Interviewer: The target is a Trm112 family protein from Pseudomonas: MKCLICEHEAKALESGGPGLALRCRECGSYQVDERLLARLRLSGEILDEQQARTRLHFRRAGHQGLPLLDAADADLLQPRPLIHDWIRDISSC

The starting design is a 67-residue minibinder: NSDREHRRRKYGRYLREFEDVLELMRRLIAEKGPKASAEKRRRWRAMYAKTLRDYERMKRNARRALQ

This is the structural model for those sequences.
């Protein structure tokens, strides 16, 4: 599978819940909760690579298992062009 | 190195997508704008401006990732 942060090849890890846990050689091991995972898959938005890695590094210092990215980390999302509605609107004229 | 090249390809795809969308928006606004209401023109220009700001943000993030 692809890392959700840098898109390098990554390995799925066993998780205790509905989110995703994975290991990336560049970003390390981490979890993404169900809500953030769903948003990444539906919107096509991507995570800010450097800020995500920094935040995960900080959270690893807490030593409570795999660091987690969740819906509160939505500030890490970078938008993609949201063209569908706009193109539909202008094309119908 | 291969990690830098991977990042370059990744951001290259996302930036090209923005550039293609912005070009399409410019063409359609120019083509359809003269015959559209003022309200539609304002809405379309606002969407273009937002897309341009998002593109500039992605460019800044790419520069940081590739330094």
């Amino acid at each position: 599978m692809k890392c959700l942060i840098c898109e390098h090849e990554a390995k799925a890890l066993e998780s205790g819940g509905p989110g995703l846990a994975l290991r990336c050689r560049e970003c390390g091991s981490y979890q993404v909760d169900e809500r953030l995972l769903a948003r990444l898959r539906l919107s096509g938005e991507i995570l800010d690579e450097q800020q995500a890695r920094t935040r995960l590094h900080f959270r690893r210092a807490g030593h409570q298992g795999l660091p987690l990215l969740d819906a509160a980390d939505a500030d890490l999302l970078q938008p993609r062009p949201l063209i569908h509605d706009w193109i539909r609107d202008i094309s119908s004229c | 190195n291969s990690d830098r090249e991977h990042r370059r390809r990744k951001y290259g795809r996302y930036l090209r997508e923005f550039e293609d969308v912005l070009e399409l928006m410019r063409r359609l606004i120019a083509e359809k704008g003269p015959k559209a209401s003022a309200e539609k023109r304002r809405r379309w220009r606002a969407m273009y401006a937002k897309t341009l700001r998002d593109y500039e943000r992605m460019k800044r993030n790419a520069r940081r990732a590739l330094q």

Where do they meet?

Designer: All structures and outcomes here are computed predictions, with no assay behind them. The binder has two helices. Its charged opening stretch faces target E7 and E49, the middle of helix 1 crosses the target loop around R80 and P81, and both helices meet a target helix bearing W86, I87 and I90.

Interviewer: Trial 1 makes K10→R and F18→V in helix 1. What happens?

Designer: It comes out ahead in the prediction and becomes the incumbent, the design that later mutations build on. R10 keeps the salt bridge to target E49 and moves its backbone hydrogen bond from target I5 to C6. The smaller V18 leaves target R80 but still touches P81. Either mutation could be responsible.

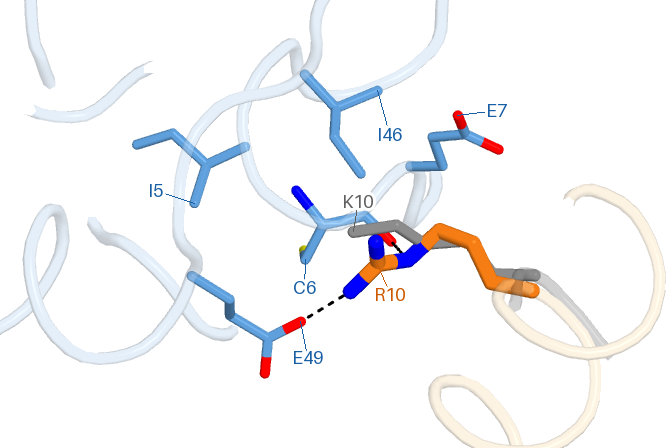
K10→R beside target I5, C6, E7 and E49, with the old side chain gray, the new orange and target residues blue. Only one of the repeated predictions is pictured each time, with dashes for its possible hydrogen bonds; the discussion ignores those that don't recur across predictions.

Interviewer: And R57→W, in helix 2?

Designer: The prediction puts it far behind. Arginine rests against target P79, whereas tryptophan only grazes target E9 in a shifted pose. The rigid ring probably fits poorly beside that loop.

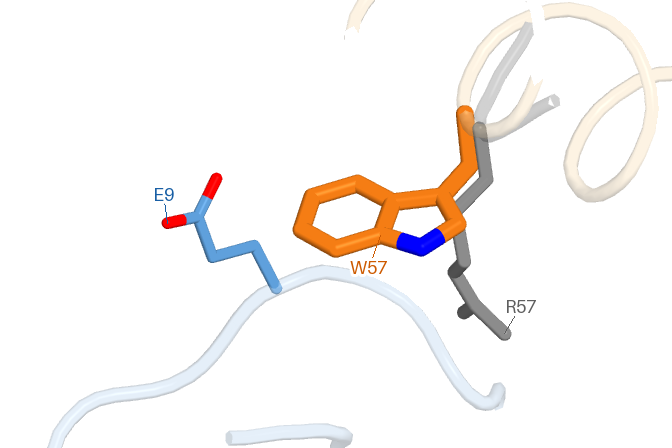
R57→W near target E9, with the old binder laid onto the new pose.

Interviewer: What about Y14→K with M25→F?

Designer: That pair comes out far behind, with no reliable placement on the target. In the incumbent, Y14 hydrogen-bonds to target E7 and lies against I46 and R80, while M25 touches target W86. Lysine removes a ring and phenylalanine adds rigid bulk, so either could disturb the fit.

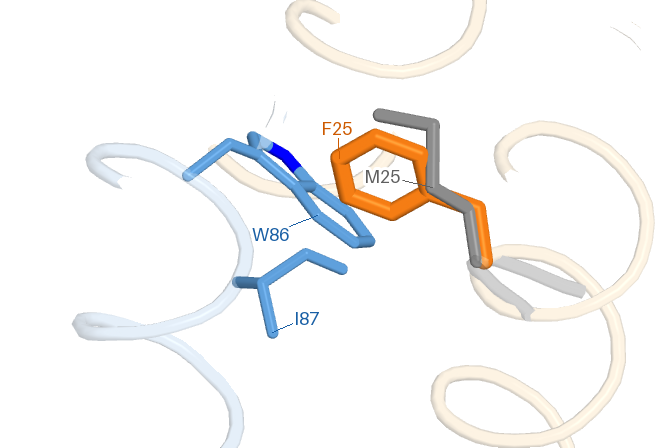
M25→F near target W86 and I87, with the variant laid onto the earlier pose.

Interviewer: Trial 4 combines D3→L, L28→Y and M58→L.

Designer: It falls behind in the prediction. L3 touches target H8 and E26 but cannot make aspartate's hydrogen bond to H8 or salt bridge to target R53. Y28 reaches target W86 as well as I90, while L58 loses methionine's contact with target R80. The pose shifts, and the losses may outweigh the added aromatic contact.

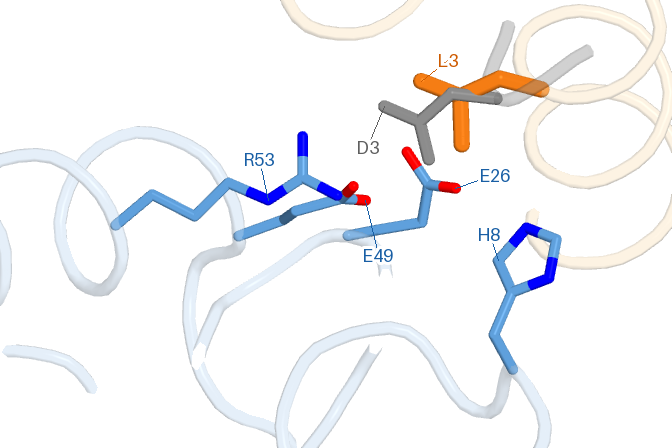
D3→L among target H8, E26, E49 and R53.

Interviewer: How do Y14→N and W44→S fare?

Designer: They come out behind, in a different pose. N14 merely brushes target S43 and E45, away from tyrosine's partners. W44 hydrogen-bonds to target D89 and sits against I90 and C93, but serine keeps only a faint touch on I90. Shrinking both aromatics plausibly loosens two separate anchors.

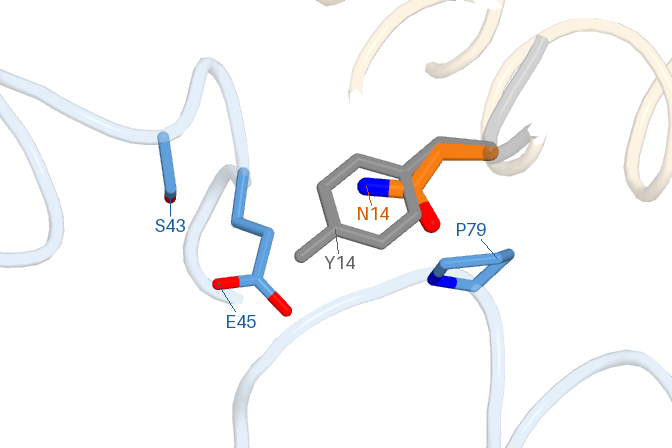
Y14→N near target S43, E45 and P79, with the old binder laid onto the new pose.

Interviewer: What of D3→K, G12→E and V21→A together?

Designer: Far behind in the prediction, and no dependable pose emerges. Lysine reverses the charge facing target R53, alanine trims the side chain touching target I83, and G12 has no consistent contact to lose. Repulsion from R53 is possible, but this trial cannot separate the three.

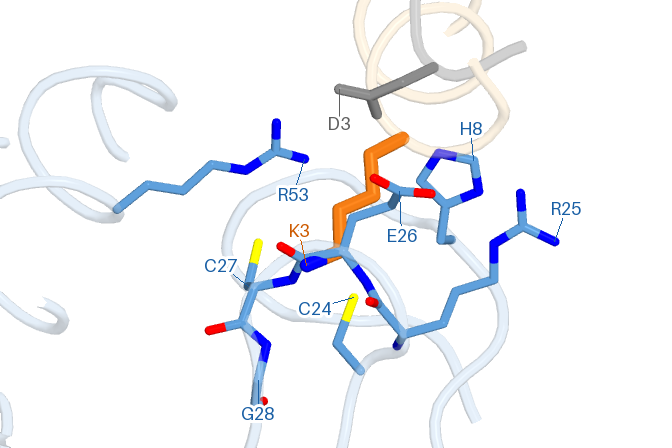
D3→K near target H8, E26 and R53, with the variant laid onto the earlier pose.

Interviewer: Trial 7 brings Y14→E, V21→F and R57→Y.

Designer: This also comes out far behind, its placement uncertain. Glutamate would put a negative charge beside target E7, where tyrosine donates a hydrogen bond. The new rings at 21 and 57 might also crowd target I83 and P79.

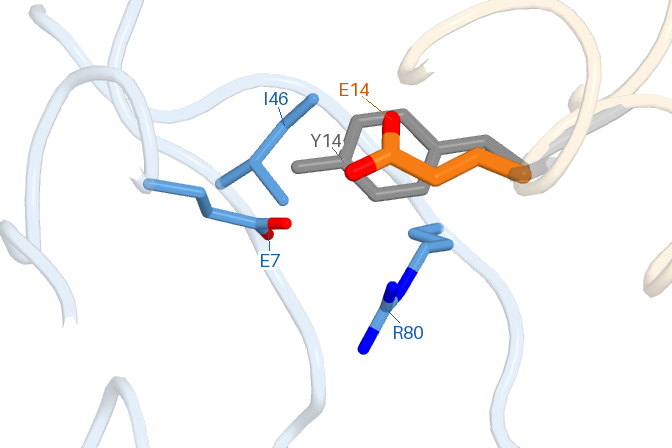
Y14→E near target E7, I46 and R80, with the variant laid onto the earlier pose.

Interviewer: What does R10→Y do alone?

Designer: It leaves the design far behind in the prediction, without a trustworthy pose. R10 hydrogen-bonds to the backbone of target C6 and pairs with E49. Tyrosine cannot form that salt bridge, which suggests this acidic patch prefers a flexible, positive side chain.

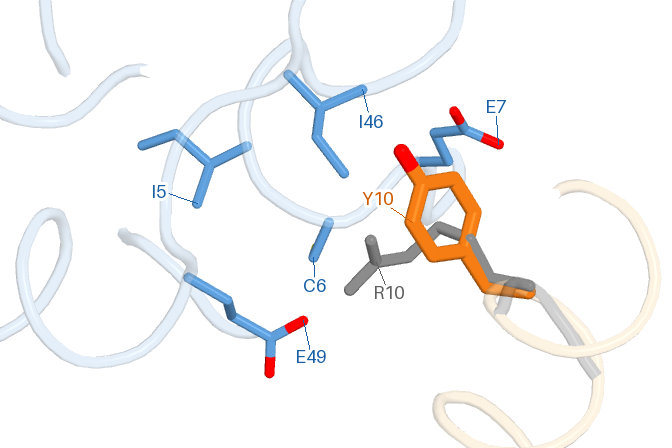
R10→Y near target C6, E7 and E49, with the variant laid onto the earlier pose.

Interviewer: And Y14→F with N61→Q?

Designer: The variant comes out behind. The pose shifts, and neither new residue holds a consistent contact. Phenylalanine keeps the ring but lacks the hydroxyl that bonds to target E7, while glutamine lengthens the side chain that met target Q78. The hydroxyl may matter, though it is not tested alone.

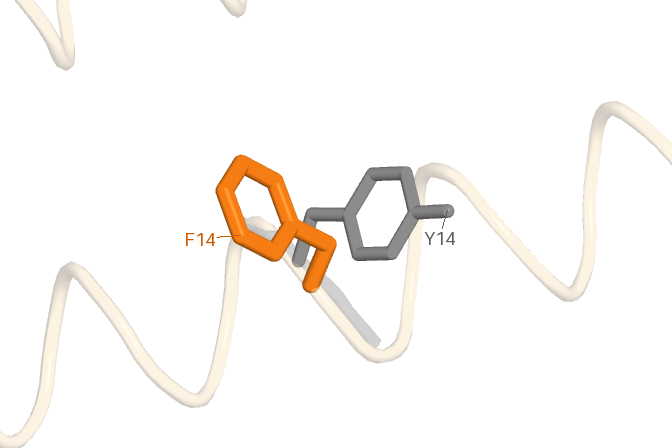
Y14→F, with the old binder laid onto the new pose and no target residue close enough to draw.

Interviewer: Trial 10 pairs L24→A with M58→Q.

Designer: The prediction places it far behind and cannot position it with confidence. In the incumbent, L24 lies against target I87 and M58 against target R80. Shortening one and making the other polar probably weakens packing on both binder helices.

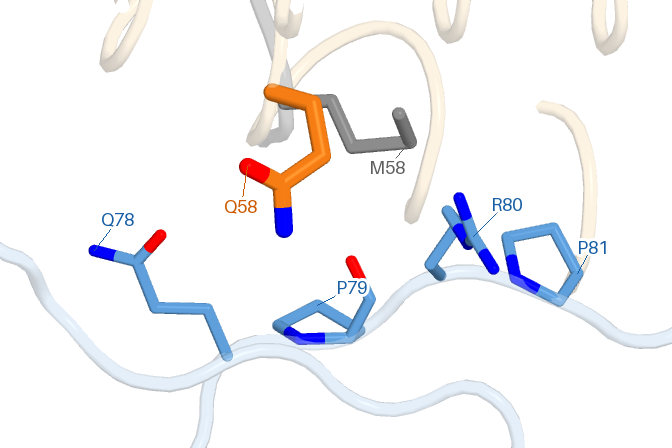
M58→Q beside target Q78 to P81, with the variant laid onto the earlier pose.

Interviewer: How about R7→K, D54→I and R57→V?

Designer: They come out far behind, with no settled pose. R7 forms a salt bridge with target E49, and lysine keeps the charge with less reach. D54 touches target P79 and P81, and R57 also meets P79. Branched, nonpolar replacements may suit that loop poorly, and valine is less favorable in a helix.

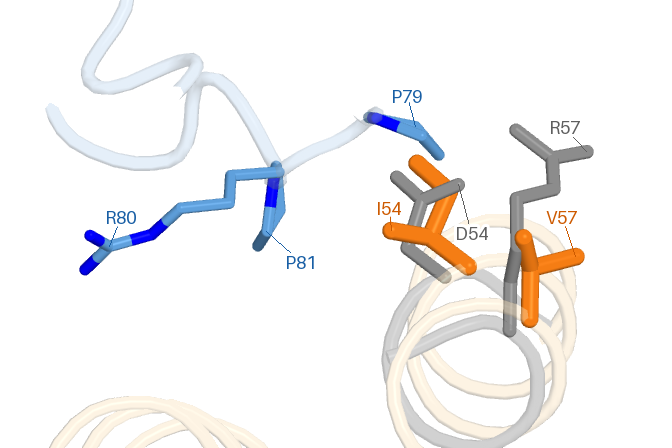
D54→I and R57→V beside target P79, R80 and P81.

Interviewer: Next are K32→M, M58→D and N61→S.

Designer: That set lands far behind in the prediction, its pose unresolved. Methionine lacks the amino group with which K32 bonds to the backbone of target S91 and C93. The other mutations shorten side chains touching target R80 and Q78. Aspartate could in principle pair with R80, but nothing here shows that it does.

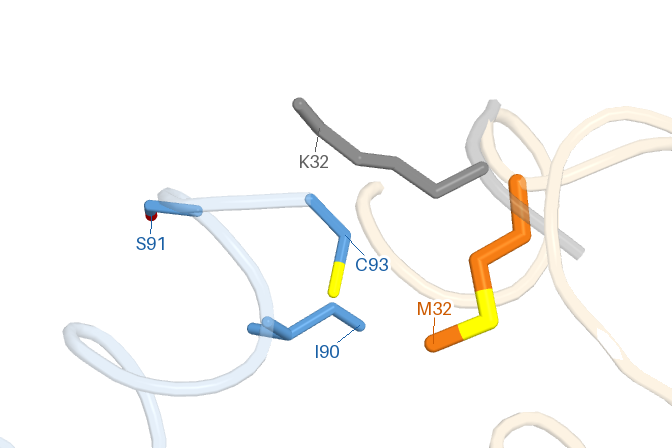
K32→M near target I90, S91 and C93, with the variant laid onto the earlier pose.

Interviewer: What does V18→A do alone?

Designer: It comes out ahead and is carried forward as the incumbent. Alanine touches target P81 just as valine does, so the contacts don't explain the gain. It may sit more easily against the proline, or help by favoring the helix.

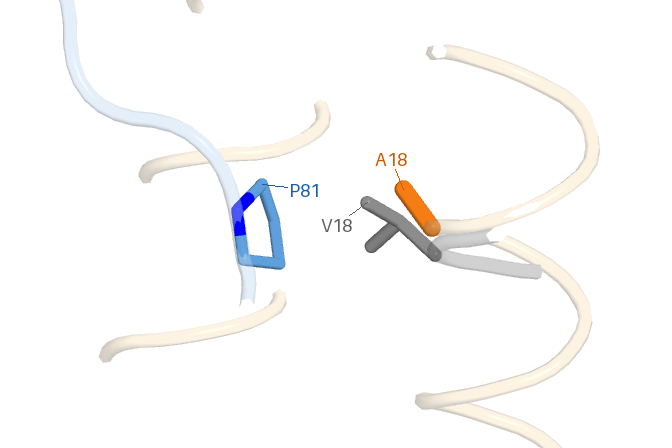
V18→A beside target P81.

Interviewer: Trial 14 combines Y14→R, V21→A and N61→S.

Designer: Against the new incumbent it comes out far behind, lacking a reliable pose. Arginine could complement target E7, but it removes the ring and brings positive charge near target R80. The smaller residues facing target I83 and Q78 may contribute too.

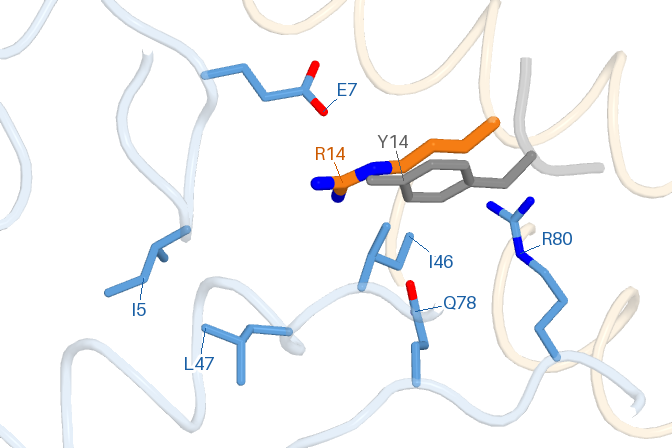
Y14→R among target E7, I46, Q78 and R80.

Interviewer: And G33→A?

Designer: It comes out about level in the prediction, so the incumbent stays. Neither residue makes steady contact with the target from this spot in helix 1, which fits the lack of change.

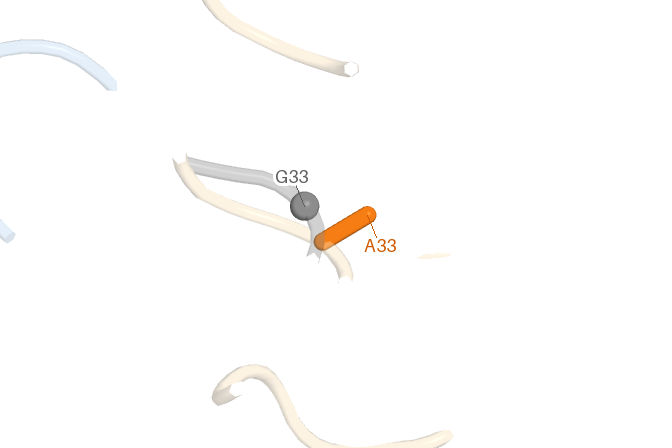
G33→A, with no target residue close enough to draw.

Interviewer: What happens with R10→K, V21→A and M47→Q?

Designer: The trio comes out ahead in the prediction, and all three are kept. K10 retains the salt bridge to target E49 but loses the backbone bond to C6. A21 still touches target I83, and Q47 still meets target W86. Nearby, binder H6 gains packing against target E7 while Y14 loses it, keeping its hydrogen bond. These contacts don't clearly explain the gain. V21→A is evidently tolerated here, which points toward its companions in trials 6 and 14.

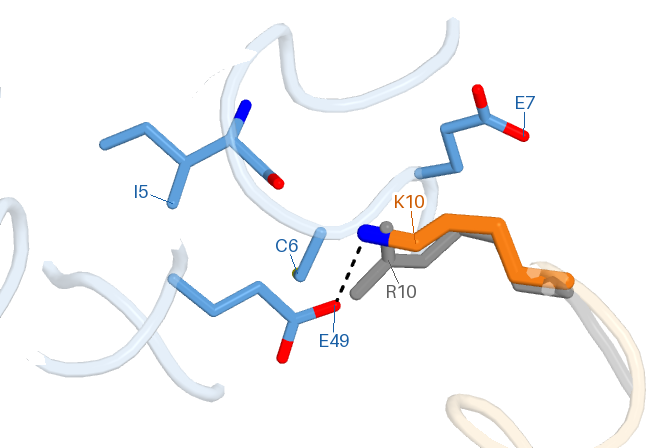
R10→K beside target I5, C6, E7 and E49.

Interviewer: Which design is best overall?

Designer: That one, which comes out far ahead of the start, with a confidently predicted interface. Position 10 is lysine again, so its net mutations are F18→A, V21→A and M47→Q: NSDREHRRRKYGRYLREAEDALELMRRLIAEKGPKASAEKRRRWRAQYAKTLRDYERMKRNARRALQ

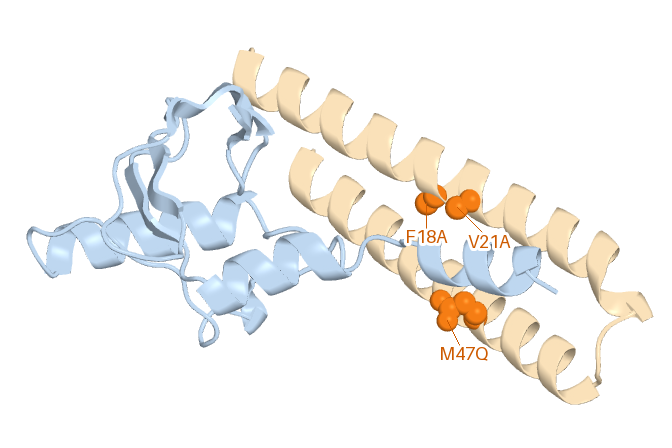
The whole final complex, with the target pale blue, the binder pale orange and side chains that differ from the start as orange spheres.

Interviewer: So what does this target want from a binder?

Designer: The predictions favor lysine or arginine at binder position 10, facing target E49, and tyrosine at 14, reaching target E7, I46 and R80. Every variant replacing Y14 falls behind, though always alongside other mutations. Alanine is favored at 18 against target P81, while A21 and Q47 are at least tolerated.

Along the target's W86 to C93 stretch, the best design keeps nonpolar L24, M25, L28 and W44, plus K32 for backbone hydrogen bonds. Along the target's Q78 to P81 loop it keeps D54, R57, M58 and N61, and its D3 pairs with target R53. Support for most of these comes from combined mutations. The clearest things to avoid, each far behind in the prediction by itself, are tyrosine at 10 and tryptophan at 57.